# Side-chain chemistry of a minibinder against a Bacteroidales DNA-binding protein

The target, a DNA-binding protein from Bacteroidales: MGGLRQYAIPFKGLKEGKHDYHFVVDNSFFEHFESSEVKRGIVNVKVELIKHIQFLELQFDLYGKITVDCDRCLEPFVIKIMHRDMLYVRFGEKTLEQSDDLLILADSENEVRLDQLIYEYIHLALPIQRIHPELDGISGCDPEMMEKLNAHHADDPENASEDPRWEKLKGLIKK

The starting design, a 72-residue minibinder: DKERIKRLIKMFEEYRNTYKIKMRYYRRLLKKYPNDKDGEEYQEALSEAKELKKHFKERIKILEFYLKEALQ

This is the structural model for those sequences.
């Protein structure tokens, strides 16, 4: 089990032209990113690297399943994600953070590290709202959790306040 | 419970990180492709991420206030 170093492509021994790579992101990947809201998932990452004389072109195709928390019922569920993107890599004296999907890599580097970019692409693939899908007007949310949420308008201390649910310690957890 | 408040703060910070990633991405697309046919869609996505990032910042402030009060 490699840490994040497995998410890299050594390029100096490559001939010009197309090279295909496949990486699998799993739960252990996300453990390396303290700020990640995604904790569990399996994401396939296909990378087509095109080696040109003076630069690299990387085409990414990510697809997989991740676990997210439902914004409505707070229970986890699995969503499918997909993301496609591109990175251009040029070479220079010093590795510089990219702008406009460009990475400048120091001439001394032998590999392009993809871990941070893969992490960002997975989060870009997240929908803005994460709610259990409805099927024929029936919510996919856990009925037991929905019952608890509906009941918390009573005197339930976890979210019983008529003000924002953040005013009391127990009300700070969405139930 | 102070631990629940701390966990919620961390969770909302993680959400803000996601919206920060989205904002950076759509700003870049709008700058690089200002006349893209999908430009209106990119602008809407940027605006949504911006509002949600702000929303969770305010929620964190509220939680931090309650955490401070609970420690007194």

The site is largely acidic, with hydrophobic patches. The binder's first helix runs from target Glu37 and Lys39, across His123 and Leu124, to Asp85, Asp100 and Asp101, while the ends of the binder meet target Trp166, Leu169 and Leu172. All structures and effects on binding here are computed, so they are plausible estimates and not measurements.

## The polar contacts of the first helix

With the starting design as the baseline, E14N+T18W sharply lowers predicted affinity. Binder Glu14 originally forms a salt bridge with target Lys39, and binder Thr18 hydrogen-bonds to target Glu37 while resting against His123. Asparagine lacks the charge and tryptophan may be too bulky, but no reliable binding mode emerges to test either idea.

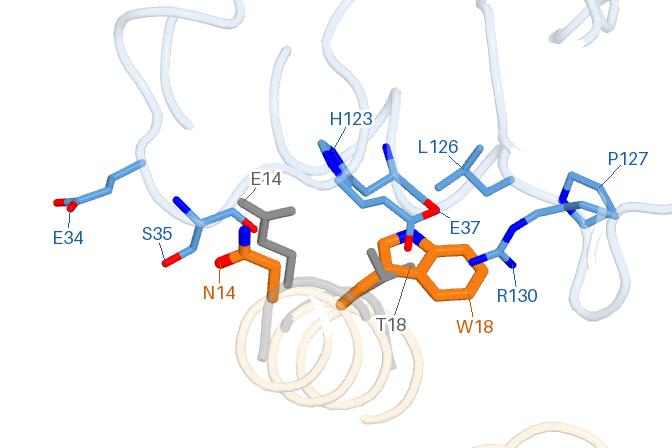
E14N+T18W laid onto the earlier pose near target Glu37 and His123, with old side chains gray, new ones orange and target residues blue. In every panel, a dashed line is a polar contact in that particular model; the description keeps to bonds found in a majority of the models.

If we introduce E14K, we see looser predicted binding. The lysine still touches target Ser36 and Glu37, but puts a positive charge beside target Lys39, probably turning attraction into repulsion.

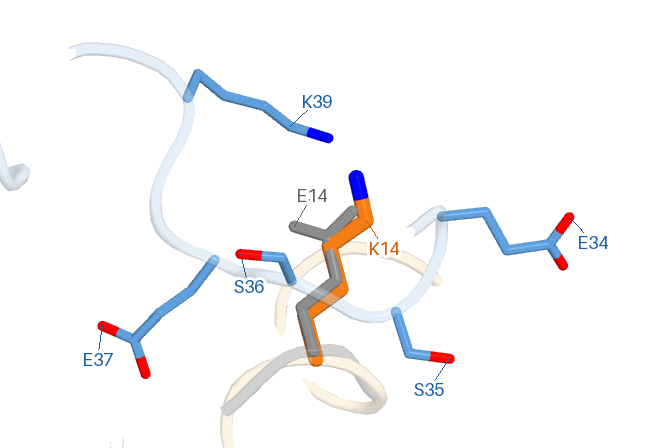
E14K beside target Ser36, Glu37 and Lys39.

In silico, the T18S variant's affinity declines steeply relative to the current lead, still the starting design. Serine keeps a hydroxyl for target Glu37 but lacks threonine's methyl group, which may help it sit against target His123. The modelled complex is too uncertain to confirm this.

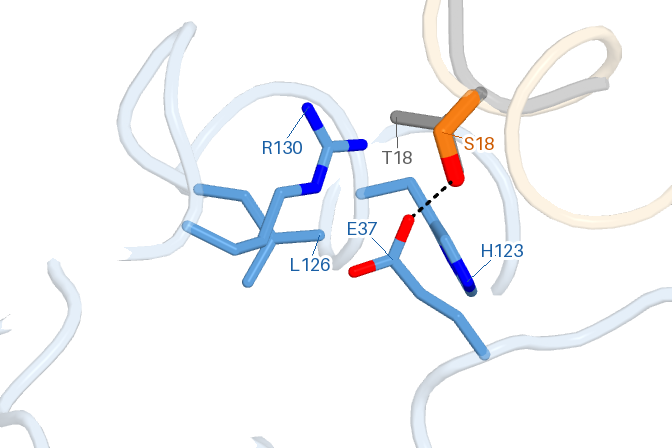
T18S among target Glu37, His123, Leu126 and Arg130.

Under R28H+K32Y, interaction with the target is expected to be strongly disfavoured. In the current lead, Arg28 lies against target Asp100 and Asp101, and binder Lys32 pairs with the latter. Removing positive charge beside this acidic loop is a possible cause, although the variant cannot be placed reliably.

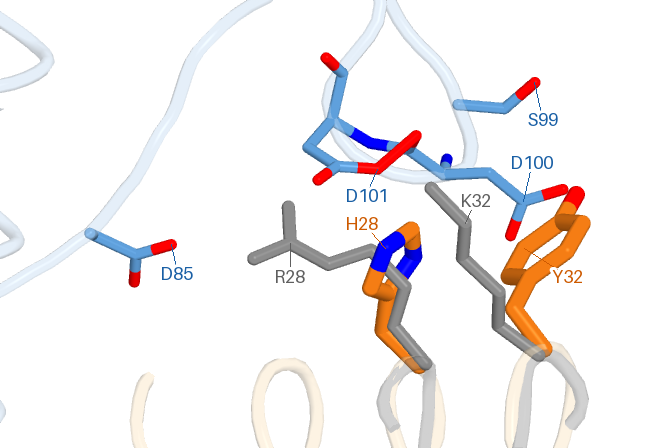
R28H+K32Y laid onto the earlier pose near target Asp100 and Asp101.

Against the same baseline, N17M+T18D greatly lowers computed affinity. Methionine cannot reproduce the hydrogen bond from binder Asn17 to target Tyr119, and aspartate would face the like charge of target Glu37. Without a dependable structure, both explanations remain inferences.

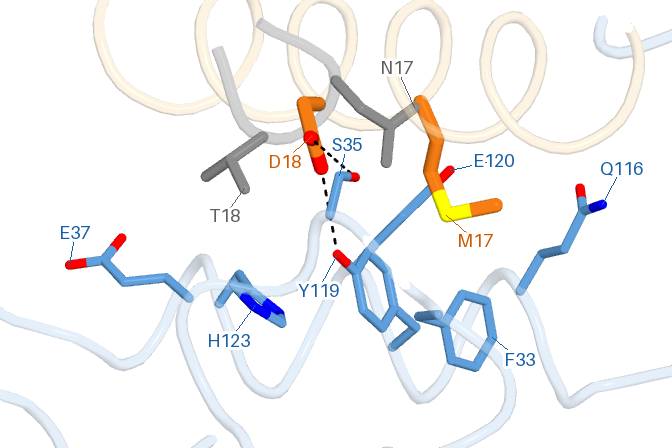
N17M+T18D near target Ser35, Glu37, Tyr119 and His123.

Introducing R4M+Y15N+Y25K+Y66K gives much looser predicted binding. Binder Arg4 has no steady partner beforehand, but Tyr15 touches target Glu37, binder Tyr25 meets target Asp85 and Leu124, and binder Tyr66 lies on target Trp166. These rings all disappear together and the pose becomes uncertain, so no single edit can be blamed.

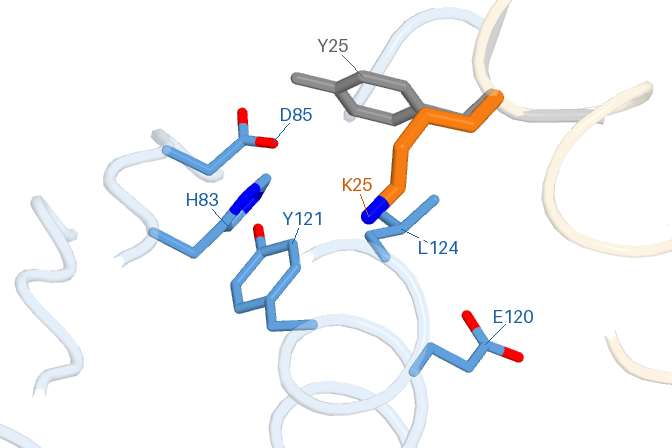
Y25K laid onto the earlier pose near target Asp85 and Leu124.

## The patch around target Leu169 and Leu172

In silico, the affinity of L8Y+M11H+N35G+A49S improves over the starting design, and this variant becomes the current lead. Where binder Leu8 touches only target Leu172, Tyr8 also reaches target Lys168 and Leu169. Binder His11 and Gly35 have no steady partners, and Ser49 only grazes target Ile128. Elsewhere, binder Tyr19 gains a hydrogen bond to the backbone of target Ile128, while binder Lys10 and Thr18 let go of target Glu34 and His123, respectively. The ring's wider coverage may explain the gain, but it is not tested alone.

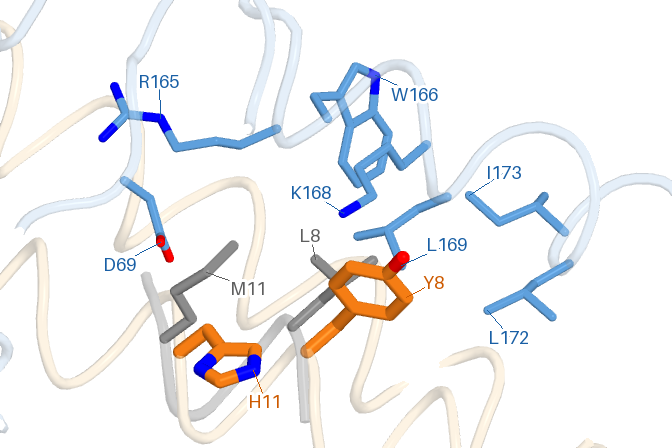
L8Y and M11H with target Asp69, Lys168, Leu169 and Leu172.

Under Y8E+E14K+Y19D+R59K, the modelled interaction is heavily disfavoured. Binder position 8 brings a charge to the target's leucines, Lys14 again faces target Lys39, and binder Tyr19, which bonds to target Ile128 and Arg130, is lost. Binder Arg59, lying on target Trp166, changes too. Any of these could contribute, and no trustworthy pose distinguishes them.

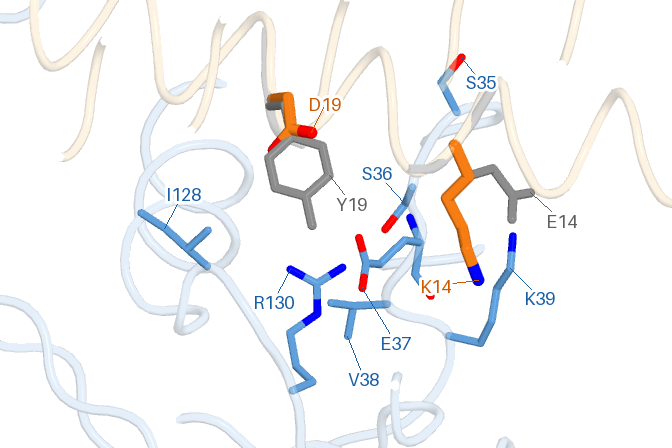
E14K and Y19D laid onto the earlier pose near target Lys39, Ile128 and Arg130.

With the current lead as the baseline, Y8D+R28K markedly lowers predicted affinity. Binder Asp8 has no steady contact, and Lys28 touches target Asp100 without arginine's salt bridge. The binder shifts, and its Arg59 and Ile62 leave target Trp166. A short acid probably suits the hydrophobic patch poorly, though the lost bridge may also matter.

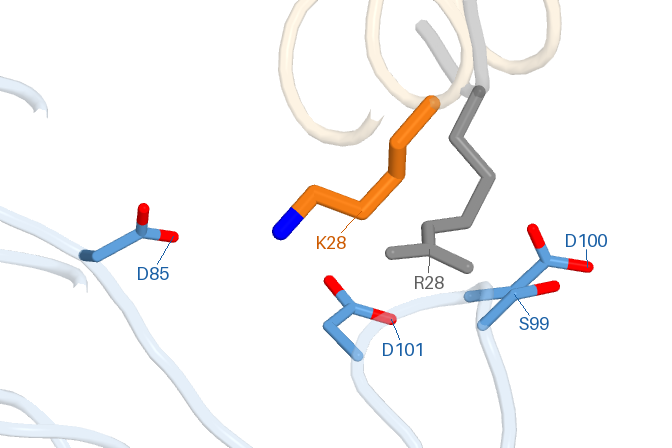
R28K beside target Ser99, Asp100 and Asp101.

## Target Leu124 and its acidic border

If we introduce Y25K alone, predicted binding is far looser. Lysine still touches target Leu124 and replaces tyrosine's hydrogen bond to target Asp85 with a salt bridge, while binder Tyr15 gains a bond to target Arg165. These apparently favourable contacts do not explain the loss.

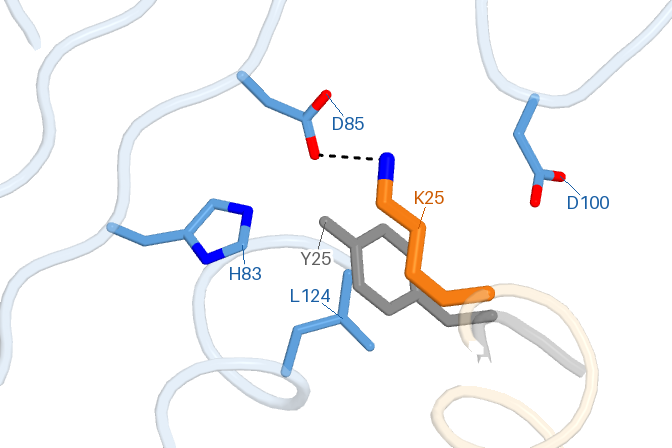
Y25K among target His83, Asp85, Asp100 and Leu124.

The computed affinity of Y15L+N17D+K22R+L63W falls far below that of the current lead. Binder Lys22 donates hydrogen bonds to the backbone of target Leu124 and Leu126; arginine does not, perhaps because its broad tip fits less well. Binder Asp17 loses the bond to target Tyr119, binder Leu15 moves to target Arg130, and binder Trp63 leaves target Leu169. The whole pose shifts, obscuring individual effects.

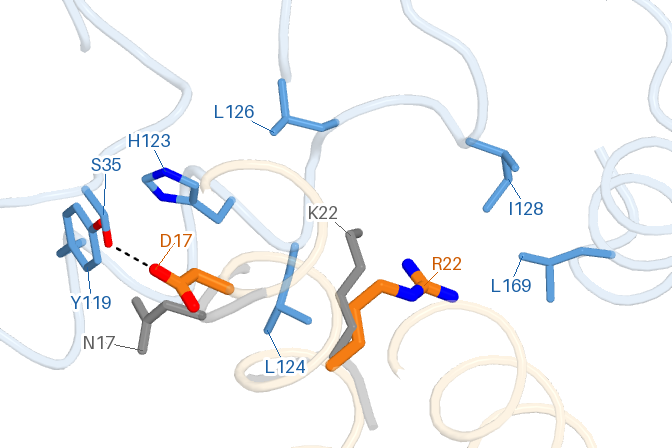
K22R and N17D with target Ser35, Tyr119, Leu124 and Leu126.

Under R28F, interaction is predicted to be favoured, and the edit joins the current lead. Phenylalanine gives up the salt bridge to target Asp100 and lies against both Asp100 and Asp101. Despite the loop's acidity, a flat ring seems to serve better here than a charge, so the earlier R28H+K32Y result need not reflect lost charge at position 28.

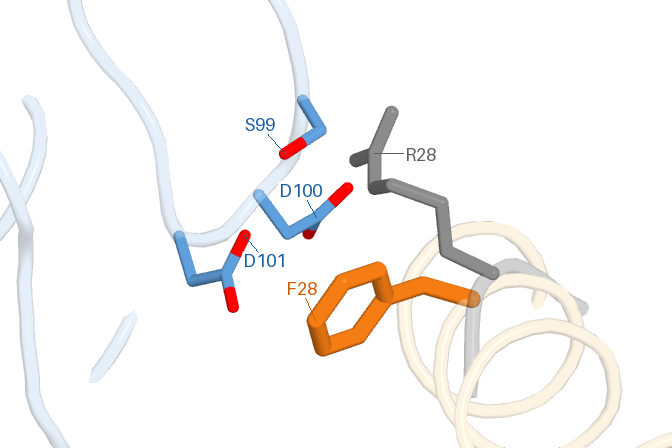
R28F beside target Ser99, Asp100 and Asp101.

Against this new baseline, I21R sharply lowers predicted affinity. Binder Ile21 nestles among target Glu120, His123 and Leu124. A long, charged side chain is probably hard to bury there, even near a glutamate, and the variant finds no convincing pose.

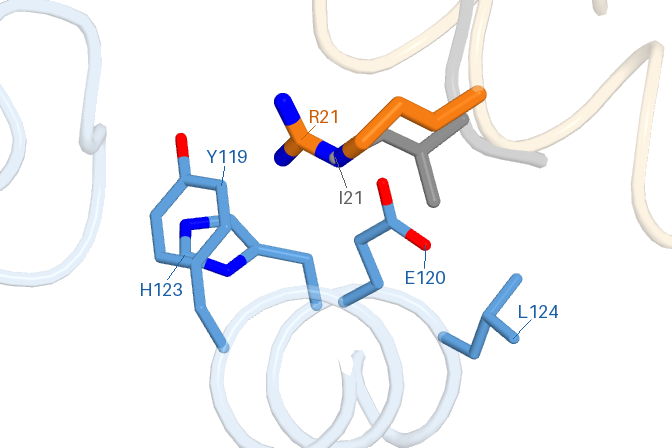
I21R laid onto the earlier pose near target Glu120, His123 and Leu124.

With R24F+F56Y, we see much looser modelled binding. Binder Arg24 forms salt bridges with target Asp100 and Glu120, which phenylalanine cannot replace, and binder Phe56 touches target Arg165. The lost charge is a likely cause, but the edits are not separated and the variant's placement is uncertain.

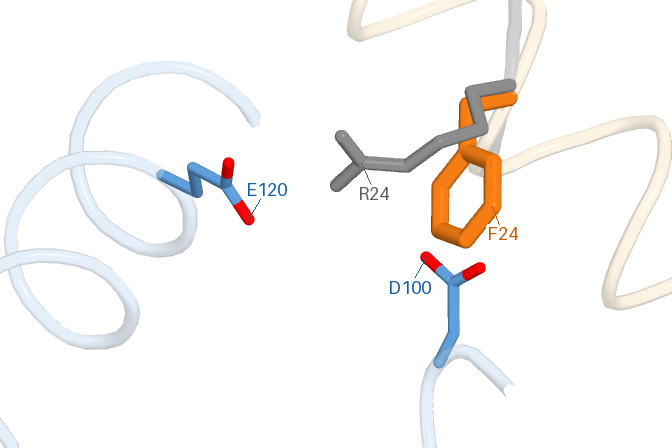
R24F laid onto the earlier pose near target Asp100 and Glu120.

## Along the first helix, from target Glu37 to Asp85

In silico, the affinity of R4E+K10R+T18S+F28M declines greatly. Binder Ser18 keeps the hydrogen bond to target Glu37, but binder Arg10 loses target Glu34, and binder Met28 only brushes target Asp100 and Asp101. Binder Glu4 still touches target Leu172, whereas the unedited Asn17 releases target Ser35 and Tyr119. Several losses may therefore add up.

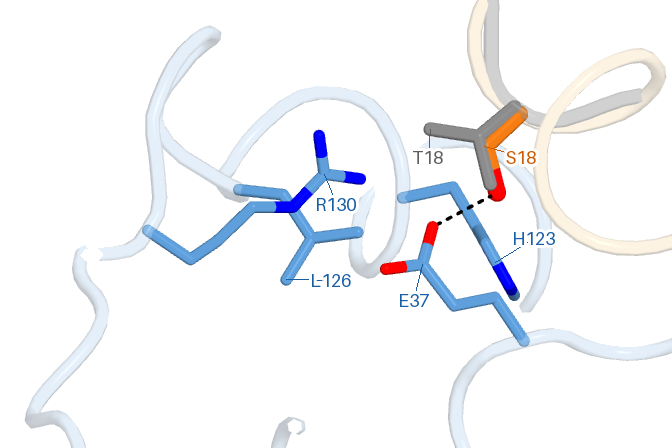
T18S with target Glu37, His123, Leu126 and Arg130.

Under F12P+I21V+L52V+F56Q, the predicted interaction is strongly disfavoured. Binder Val21 retains isoleucine's partners and Val52 touches target Ile128, but the binder sits differently. Its Phe12 contacts with target Arg165, Trp166 and Leu169 vanish, as does that of binder Phe56 with Arg165. Proline may also disrupt the first helix.

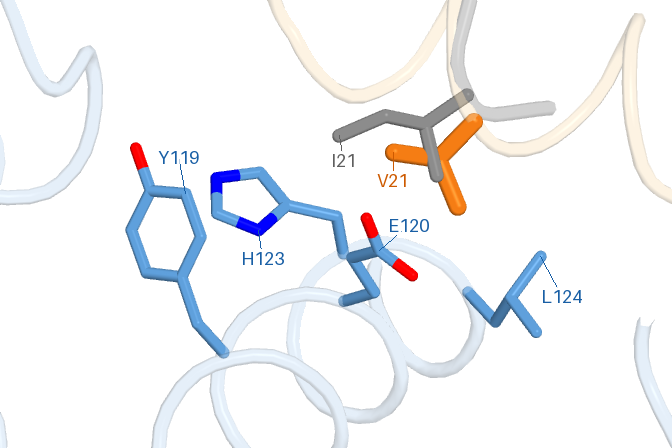
I21V among target Tyr119, Glu120, His123 and Leu124.

With the current lead as the baseline, Y15N+A45I raises predicted affinity, and both edits are carried forward. Binder Tyr15 rests against target Glu37 and Arg165, whereas Asn15 hydrogen-bonds to target Glu37 and Asp71. Binder position 45 only skims target Ile128, before and after. The pose shifts, taking binder Arg4 and Tyr8 from the target's Leu172 patch to backbone bonds with target Cys73 and Arg72, respectively. The compact amide may permit this arrangement, though Y15N is never isolated and also appears in an earlier variant that fares badly.

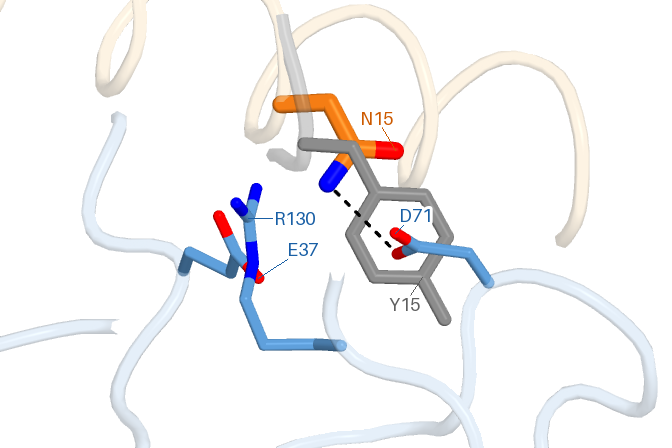
Y15N near target Glu37, Asp71 and Arg130, with the old binder laid onto the new pose.

If we introduce K22M+Y25K, predicted binding holds roughly steady, and the current lead is retained. Binder Met22 lies against target Leu124 and Leu126 without lysine's backbone bonds, while binder Lys25 forms salt bridges with target Asp85 and Asp100 as the pose shifts again. Since Y25K alone is very costly in an earlier lead, its effect appears to depend on the pose or on neighbouring residues.

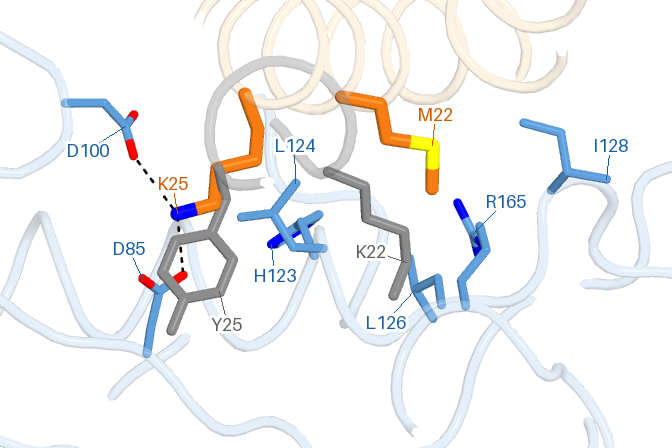
K22M+Y25K with target Asp85, Asp100, Leu124 and Leu126.

## The interface as a whole

The best design carries L8Y+M11H+Y15N+R28F+N35G+A45I+A49S. It is predicted to bind far better than the start, through a confidently modelled interface.

Its sequence: DKERIKRYIKHFEENRNTYKIKMRYYRFLLKKYPGDKDGEEYQEILSESKELKKHFKERIKILEFYLKEALQ

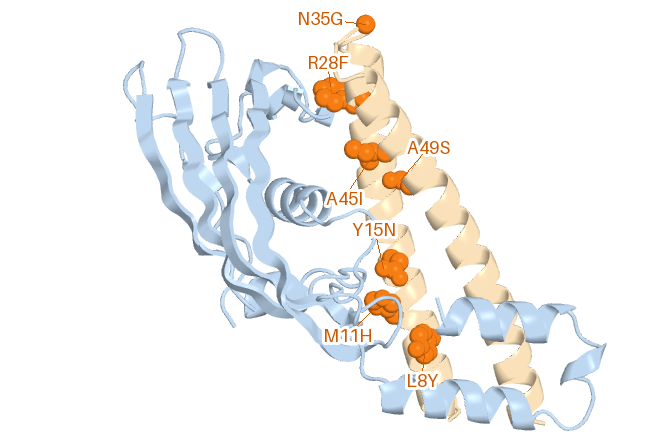
The final complex, with the target pale blue, the binder pale orange and side chains that differ from the start as orange spheres.

The predictions favour a binder whose first helix carries most of the interface. At its centre, they favour hydrophobic Ile21 against target His123 and Leu124, and Thr18 at target Glu37. Around these, binder Glu14 complements target Lys39, binder Arg24 pairs with target Asp100 and Glu120, and the binder's Asn15, Asn17 and Tyr19 supply hydrogen bonds. Aromatic rings suit binder positions 8, 25 and 28, although lysine at 25 is tolerated alongside Met22 in the final background. The second helix covers the target's Trp166, Leu169 and Leu172 patch.

The predictions argue against positive charge at binder positions 14 or 21, and against even a conservative replacement of Thr18. Less directly, because the evidence comes from combined edits, they also discourage acids at position 8, proline within the first helix and removal of the charge at position 24.